# Reading a nanobody interface, side chain by side chain

The starting design is a 116-residue nanobody that sits against a largely helical surface of an Hpt domain-containing protein from Spirosoma. All structures and binding outcomes here are computed, not measured.

Target: MADSDSVVSHVIDYQRLNELYDGDTEQIASLFELFLDETFPDFQDIDTKIDQHSWPEVASQAHKLLPWVGMVGLTTLETNLRSIEAQVADGAGKEEILATWNQFKTGLNQAIPLIRQELVKLTS

Starting nanobody: EVQLVESGGGLVQPGRSLTLSCAASGFISDYAYMGWYRQAPGKQRELVAAIVFGFIIYADSVKGRFTISRDNAKNSIYLQMNSLRPEDTALYYCAAIDSEGIRKYWGQGTQVTVSS

Modelled complex:
């Protein structure tokens, strides 16, 4: 089984964080705090939009979430959101879009405790 | 391609105020992150203040003295620096992260010197 550092490195893209913040741990901690304390606008509502076949709204909400996950180094979630945008543009069915959205939700649930753990490390 | 141009730097006496400006290409409302960094001689570049999705972050060393703001009509951000100290002497840079949260862009910098 991979150790905790290996799991964290699969979820949090430290190369992205270094490219954006030059190893400034105080800035990274501030962004992690902001990410944890502020809810994304309406991402919980994407299930409803998918059920309603409101495809432009699904794509719009995925797009709004994109920089949030990117700036905290959650680049797998970034990929999921881009896939949703592409699926909508290509006319994919509800089942395919919902599957990708469920992958995003699962990854986010995994990431939140790891971001919180890393925040404690950066502020200790 | 993002272009950022700082202005407003100069020589000021301790205790005085200065306003920095940063003009951006494209629409400033499209950036997820815009902010000010500074680099003093012999030190690493450090964050001063940033606007992140409408939320504001300040370095502890400038809280209460510096104010970052955004003016969409002028497509610019500003840094109001009050109660300046000699340790605020640095090259001040504007920075932005694009709307996708992937790439950071830098201006050329504007020098602020606080001395008698």
């Amino acid at each position: 089984m991979a150790d905790s550092d290996s799991v964290v490195s699969h979820v949090i893209d430290y190369q992205r964080l270094n490219e954006l913040y030059d190893g400034d741990t105080e800035q990274i901690a501030s962004l992690f705090e902001l990410f944890l304390d502020e809810t994304f606008p309406d991402f919980q509502d994407i299930d409803t939009k998918i059920d309603q076949h409101s495809w432009p709204e699904v794509a719009s909400q995925a797009h709004k979430l994109l920089p949030w996950v990117g700036m905290v180094g959650l680049t797998t979630l970034e990929t999921n959101l881009r896939s949703i945008e592409a699926q909508v543009a290509d006319g994919a069915g509800k089942e395919e879009i919902l599957a990708t959205w469920n992958q995003f939700k699962t990854g986010l649930n995994q990431a939140i405790p790891l971001i919180r753990q890393e925040l404690v490390k950066l502020t200790s | 391609e993002v272009q950022l141009v700082e202005s407003g730097g100069g020589l000021v006496q301790p205790g005085r105020s200065l306003t920095l400006s940063c003009a951006a290409s494209g629409f400033i409302s499209d950036y997820a992150y815009m902010g000010w960094y500074r680099q003093a001689p012999g030190k690493q570049r450090e964050l001063v203040a940033a606007i992140v999705f409408g939320f504001i972050i300040y370095a502890d060393s400038v809280k209460g003295r510096f104010t970052i703001s955004r003016d969409n009509a002028k497509n610019s951000i500003y840094l109001q620096m009050n109660s300046l100290r000699p340790e605020d002497t640095a090259l001040y840079y504007c920075a932005a992260i694009d709307s996708e949260g992937i790439r950071k862009y830098w201006g050329q910098g504007t020098q602020v010197t606080v001395s008698s």

Residues are numbered sequentially along each chain, not by an antibody scheme. All three binding loops take part. In CDR1, Tyr33 meets target Gln27 and Met71. CDR2 lays Phe53 against target Pro67, Trp68 and Met71, and Phe55 against target Leu34 and Glu38. CDR3 covers the area around target Leu20 and reaches target Arg16 and Arg82, while framework Tyr37 and Leu47 also touch target Gln27.

Each variant is built on the best design so far, called the parent.

## 1. Ile97→Asn

Against the target, the Ile97→Asn form is predicted to perform far worse than the parent. In CDR3, Ile97 nestles against target Leu20, Tyr21 and Met71. Asparagine is similar in size but polar, and probably suits this greasy patch poorly, though the variant has no reliable pose to confirm it.

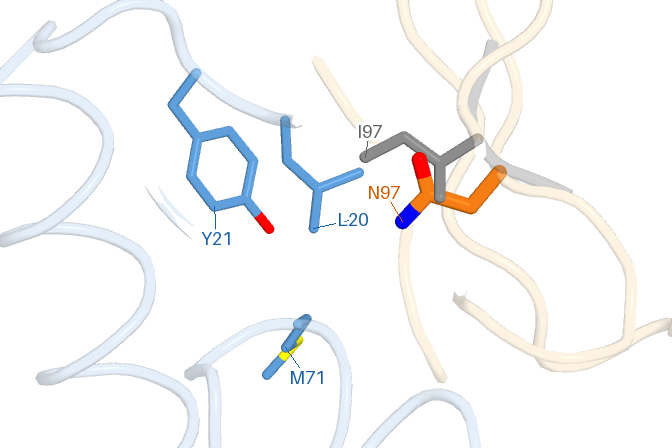
Ile97→Asn beside target Leu20, Tyr21 and Met71, with the old side chain gray, the new one orange and target residues blue. Dashes in these pictures mark polar contacts in a single prediction; only those that persist from model to model count as bonds in the text.

## 2. Phe53→Tyr, Ile97→Leu and Lys104→Tyr

Built into the parent, Phe53→Tyr, Ile97→Leu and Lys104→Tyr greatly loosen predicted binding. The original residues cover much of the site: Phe53 around target Trp68, and Ile97 and Lys104 at target Leu20. The variant cannot be placed with confidence, and the loss cannot be assigned to one substitution.

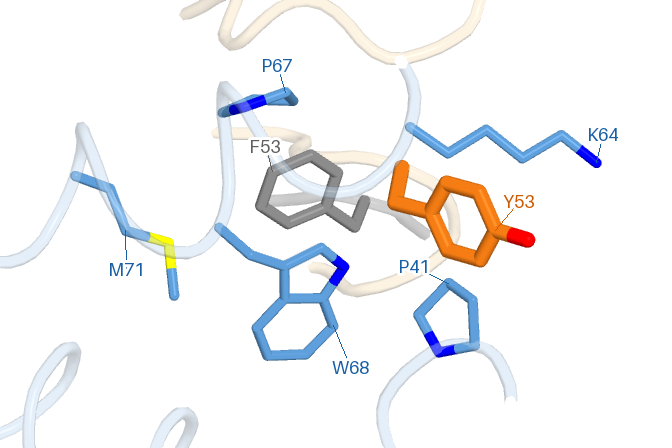
Phe53→Tyr near target Pro67, Trp68 and Met71.

## 3. Lys104→Phe

In the Lys104→Phe variant, the modelled association is much weaker than in the parent. This CDR3 lysine lies against target Leu20 and hydrogen-bonds to its backbone. A phenylalanine side chain offers packing but no hydrogen-bond donor, a plausible cause of the loss, although its own contacts are uncertain.

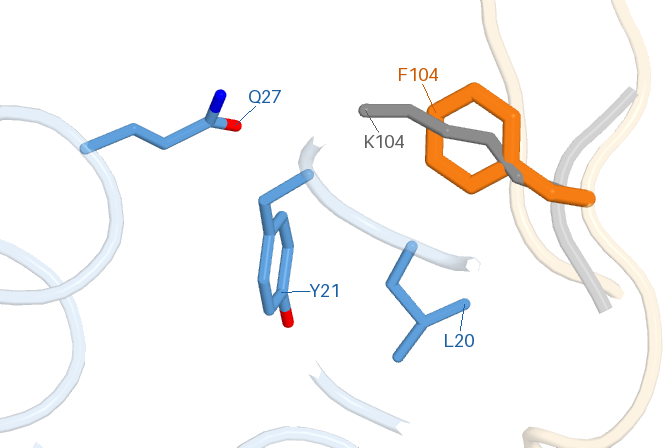
Lys104→Phe laid onto the parent's pose, with target Leu20, Tyr21 and Gln27.

## 4. Tyr33→Gln and Phe55→Ser

With Tyr33→Gln and Phe55→Ser, predicted affinity goes up, and this variant becomes the parent. In CDR1, Gln33 gives up tyrosine's hydrogen bond to target Gln27 and only grazes the surface. In CDR2, Ser55 stays against target Leu34 and now hydrogen-bonds to target Glu38, a natural partner for a hydroxyl.

The framework gains too: Tyr37 presses against target Gln27, and Leu47 makes a backbone hydrogen bond with target Asp24. These gains may outweigh the lost ring contacts, but neither substitution is tested alone.

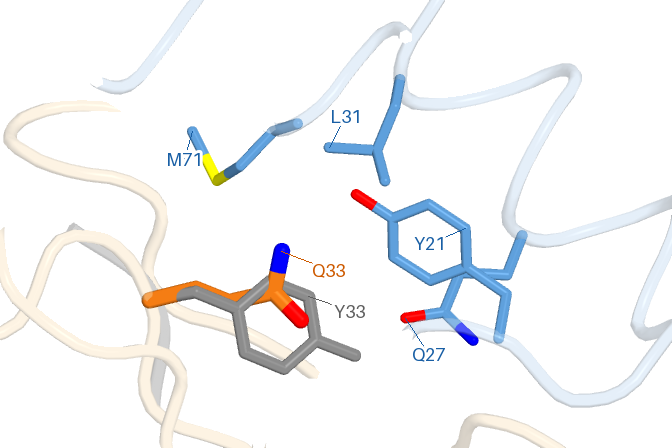
Tyr33→Gln among target Tyr21, Gln27, Leu31 and Met71.

## 5. Phe53→Asp

The computed effect of Phe53→Asp is an increase in binding, so it is carried forward. The parent's CDR2 phenylalanine rests on target Pro67 and Trp68. Aspartate lets go of the proline but keeps touching the tryptophan and adds a hydrogen bond to it. Tryptophan's ring carries an NH donor, and supplying an acceptor may be worth more here than extra hydrophobic surface.

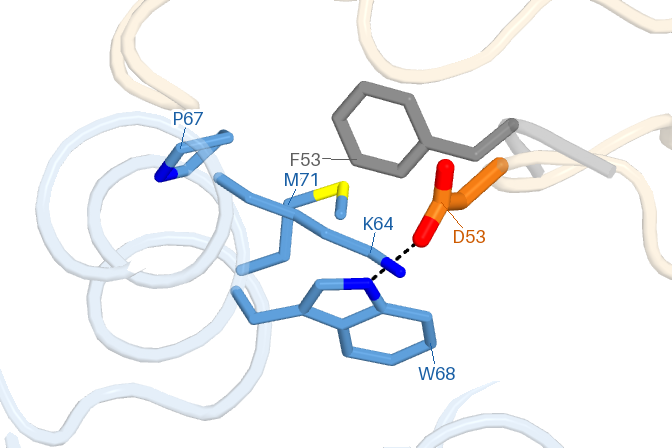
Phe53→Asp with target Lys64, Pro67, Trp68 and Met71.

## 6. Ser99→Trp and Ile102→Gln

With Ser99→Trp and Ile102→Gln in CDR3, the target is expected to be engaged less well than by the parent. Ser99 only brushes target Pro67, whereas tryptophan lies against it and target His63, hydrogen-bonding to that histidine's side chain and backbone. Gln102 keeps isoleucine's contact with target Arg16. The interface looks richer, so the contacts do not explain the decline.

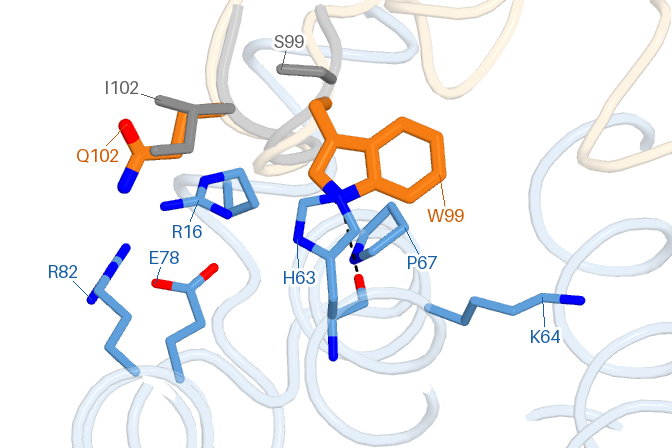
Ser99→Trp and Ile102→Gln near target Arg16, His63 and Pro67.

## 7. Ala32→Gly

The Ala32→Gly form is predicted to fare far worse against the target than the parent. This CDR1 alanine tucks against target Pro67 and Met71, while glycine makes no lasting contact. Removing the methyl group probably leaves a gap, and it may also make the loop more flexible.

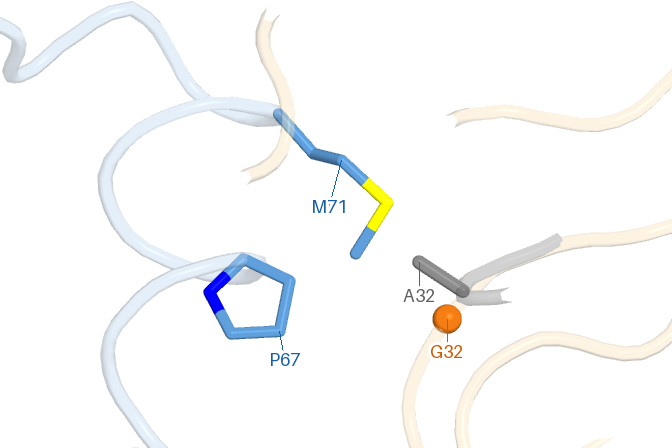
Ala32→Gly beside target Pro67 and Met71.

## 8. Arg103→Phe

Introducing Arg103→Phe into the parent sharply loosens modelled binding and leaves no dependable pose. Arg103, in CDR3, hardly reaches target Leu20, so direct contacts do not account for so large a loss. The arginine might instead support the loop's shape.

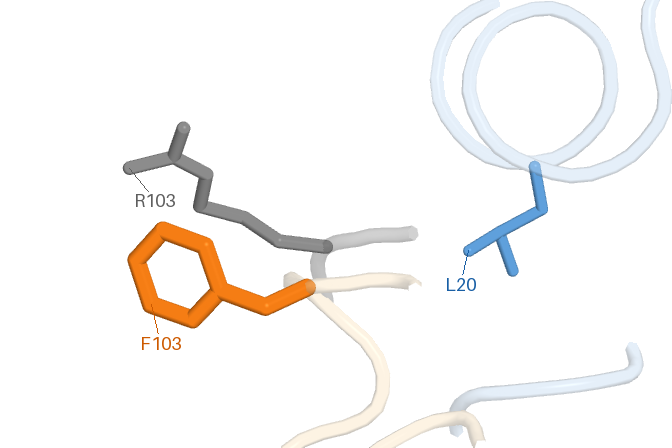
Arg103→Phe near target Leu20.

## 9. Ile102→Asp, Arg103→Trp and Lys104→Met

In the variant combining Ile102→Asp, Arg103→Trp and Lys104→Met, the predicted hold on the target is much weaker. In the parent, this CDR3 stretch leans on target Arg16 and Leu20; the variant's placement is unresolved. Methionine cannot replace lysine's side-chain hydrogen bond, which fits variant 3, but any of the three changes could contribute.

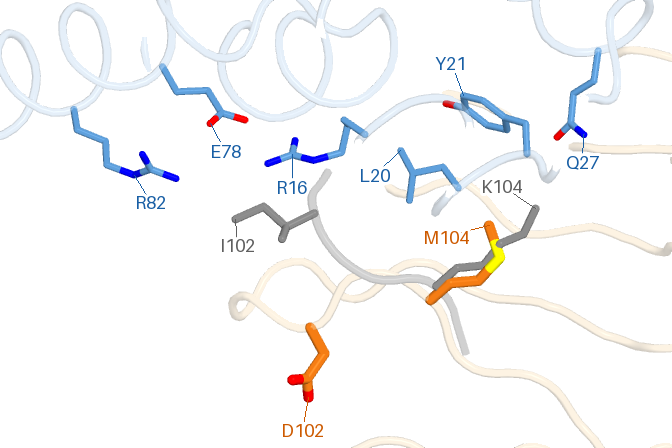
Lys104→Met and Ile102→Asp laid onto the parent's pose, near target Arg16, Leu20 and Tyr21.

## 10. Gly54→Glu

For Gly54→Glu, predicted affinity stays about level, and the parent is kept. Neither residue makes a persistent target contact from this CDR2 position, which probably explains the tolerance. The backbone hydrogen bond between binder Leu47 and target Asp24 disappears at no evident cost.

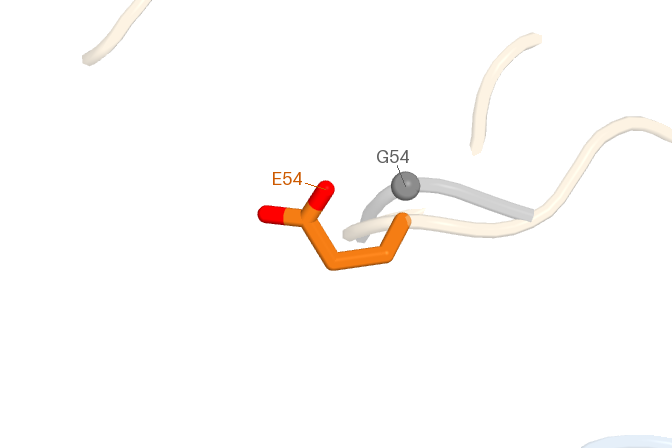
Gly54→Glu, with no target residue close enough to draw.

## 11. Ile97→Phe and Lys104→Tyr

Together, Ile97→Phe and Lys104→Tyr bring a large decrease in computed binding. The parent's Ile97 fits against target Leu20 and Met71, and its Lys104 bonds to that leucine's backbone. Two aromatic rings may crowd this spot, but no trustworthy pose emerges to show it.

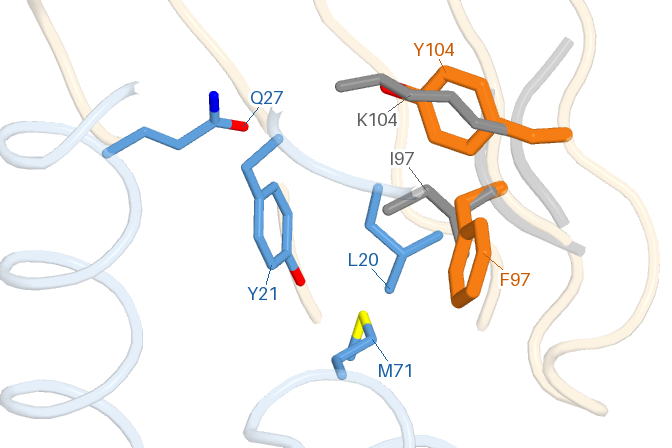
Ile97→Phe and Lys104→Tyr laid onto the parent's pose, with target Leu20, Tyr21, Gln27 and Met71.

## 12. Ala32→Pro, Gln33→Tyr and Ser55→Phe

With Ala32→Pro, Gln33→Tyr and Ser55→Phe in place, the nanobody is predicted to engage the target better, and it becomes the parent. Pro32 sits on target Pro67 and Met71, as alanine did. Tyr33 recovers its hydrogen bond to target Gln27 and its packing there and on target Met71. Phe55 covers target Leu34 and Glu38, giving up serine's hydrogen bond.

The framework contacts gained in variant 4 go, as does binder Val52's contact with target Met71. Proline may stiffen CDR1 in a helpful shape, but its effect cannot be separated from the return of the two aromatics.

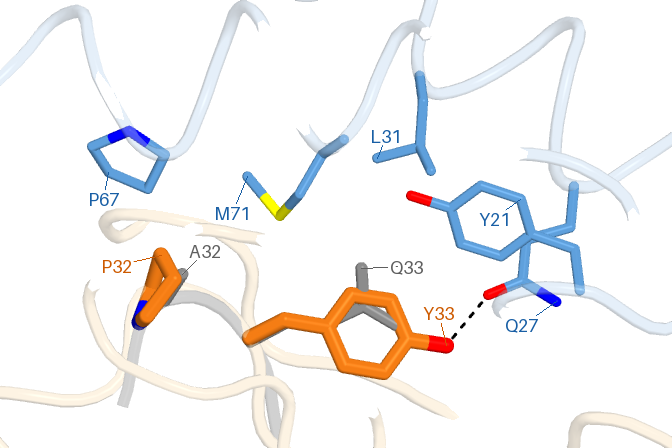
Gln33→Tyr and Ala32→Pro near target Gln27, Pro67 and Met71.

## 13. Asp53→Tyr and Phe55→Tyr

The form carrying Asp53→Tyr and Phe55→Tyr performs far worse than the parent in the prediction. Tyr53 still touches target Trp68, but its hydrogen bond goes to the backbone of target Lys64 instead. Tyr55 keeps phenylalanine's partners. Elsewhere, binder Tyr33 shifts its packing from target Gln27 to Leu31. Losing the bond to the tryptophan would fit variant 5 as an explanation, though the paired change leaves the cause open.

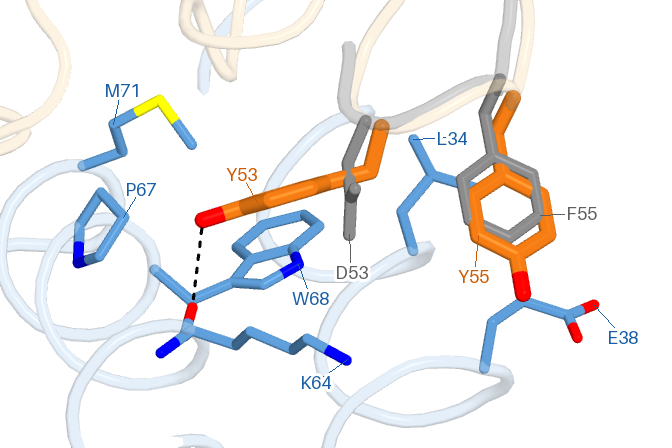
Asp53→Tyr and Phe55→Tyr near target Leu34, Glu38, Lys64 and Trp68.

## 14. Tyr33→Ile, Ser99→Lys and Arg103→Tyr

Added to the parent, Tyr33→Ile, Ser99→Lys and Arg103→Tyr are expected to loosen binding severely. Isoleucine cannot reproduce Tyr33's hydrogen bond to target Gln27, while Ser99 and Arg103 only skim the target to begin with. An aromatic at 103 echoes variant 8, but without a credible pose or separate tests, the cause is uncertain.

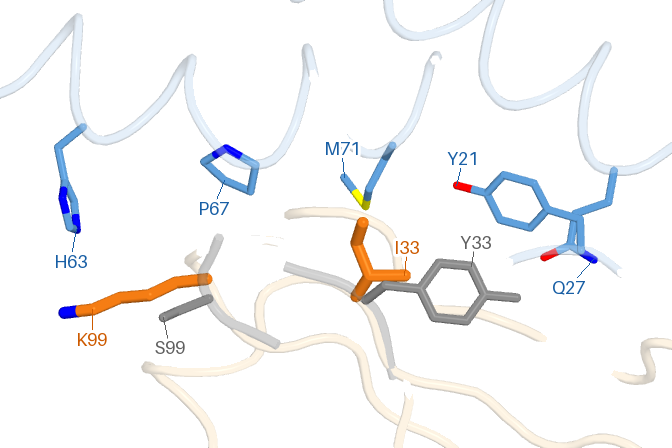
Tyr33→Ile and Ser99→Lys laid onto the parent's pose, near target Gln27, His63, Pro67 and Met71.

## 15. Glu100→Leu and Gly101→Trp

In the Glu100→Leu and Gly101→Trp variant, modelled binding is much weaker than in the parent. Glu100, in CDR3, touches target Leu66 and forms a salt bridge with target Arg82; leucine manages only a backbone hydrogen bond to that arginine.

Trp101 keeps the backbone bond to target Arg16 and spreads over target Pro67, Gly70 and Met71. Binder Pro32 and Tyr33 both lose their packing on that methionine, suggesting that the large ring competes with CDR1 for the same surface.

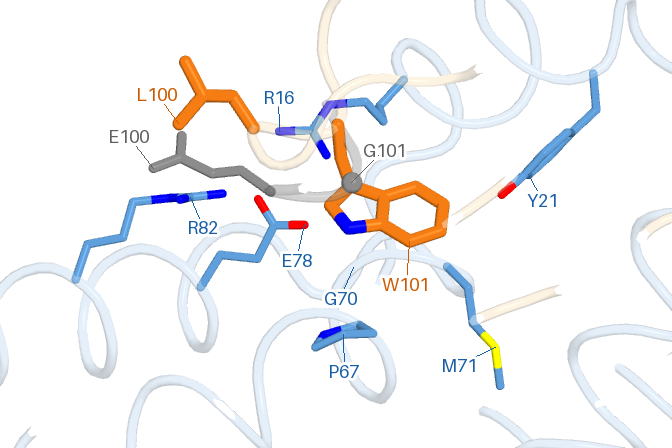
Gly101→Trp and Glu100→Leu near target Arg16, Pro67, Met71 and Arg82.

## 16. Gly101→Asp

Gly101→Asp leaves predicted affinity about unchanged, and the parent stays. Glycine's backbone hydrogen bond to target Arg16 goes, and aspartate just grazes target Arg82. Binder Glu100 trades its salt bridge with that arginine for a backbone hydrogen bond, and Tyr33 slips off target Met71. Binder Ser99 and Ile102 settle against target Pro67, which may compensate.

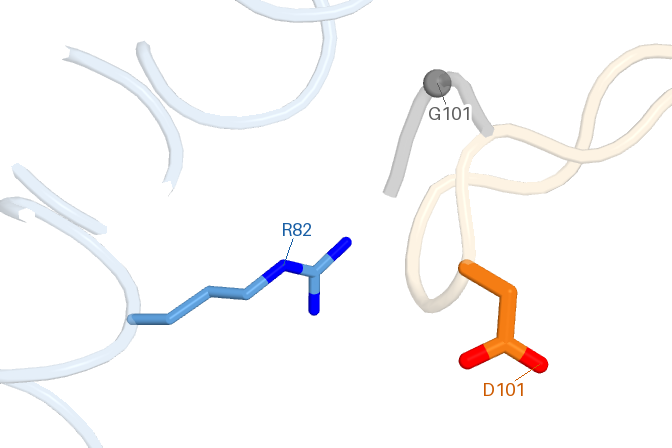
Gly101→Asp near target Arg82, with the parent laid onto the variant's pose.

## What this target wants from a binder

The best design overall is variant 12. It differs from the start only by Ala32→Pro and Phe53→Asp, yet is predicted to bind far better, with a confidently modelled interface.

Final nanobody: EVQLVESGGGLVQPGRSLTLSCAASGFISDYPYMGWYRQAPGKQRELVAAIVDGFIIYADSVKGRFTISRDNAKNSIYLQMNSLRPEDTALYYCAAIDSEGIRKYWGQGTQVTVSS

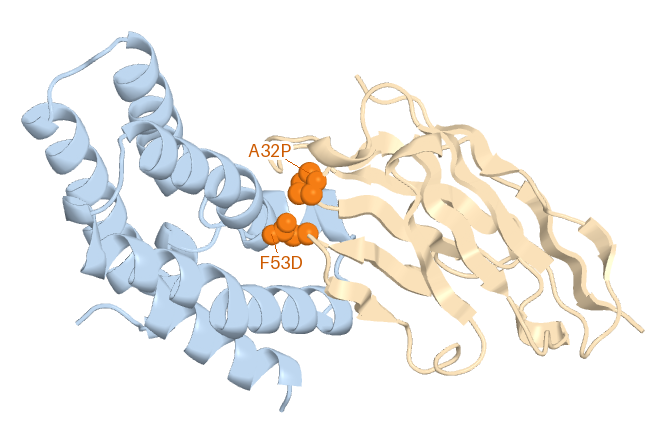
The final complex, with the target pale blue, the binder pale orange and side chains that differ from the start as orange spheres.

The predictions favor compact hydrophobic side chains around target Leu20, Pro67 and Met71: isoleucine at binder position 97, and proline or alanine rather than glycine at 32. They also favor well-placed polar partners, with Asp53 bonding to target Trp68 and Lys104 to the backbone of target Leu20.

Alongside Pro32, Tyr33 serves target Gln27 and Phe55 covers target Leu34 and Glu38, although glutamine and serine do better as a pair in the starting background. Arg103 is worth keeping despite its faint contact. Glu100 pairs with target Arg82, but that salt bridge appears replaceable, and binder positions 54 and 101 each tolerate an acidic residue.

The predictions disfavor asparagine at 97 and phenylalanine at 103 or 104. Combinations that put new aromatic rings into CDR3, or tyrosine at 53, also fare worse, even when they add contacts. On this surface, modelled binding seems to depend more on fit than on bulk.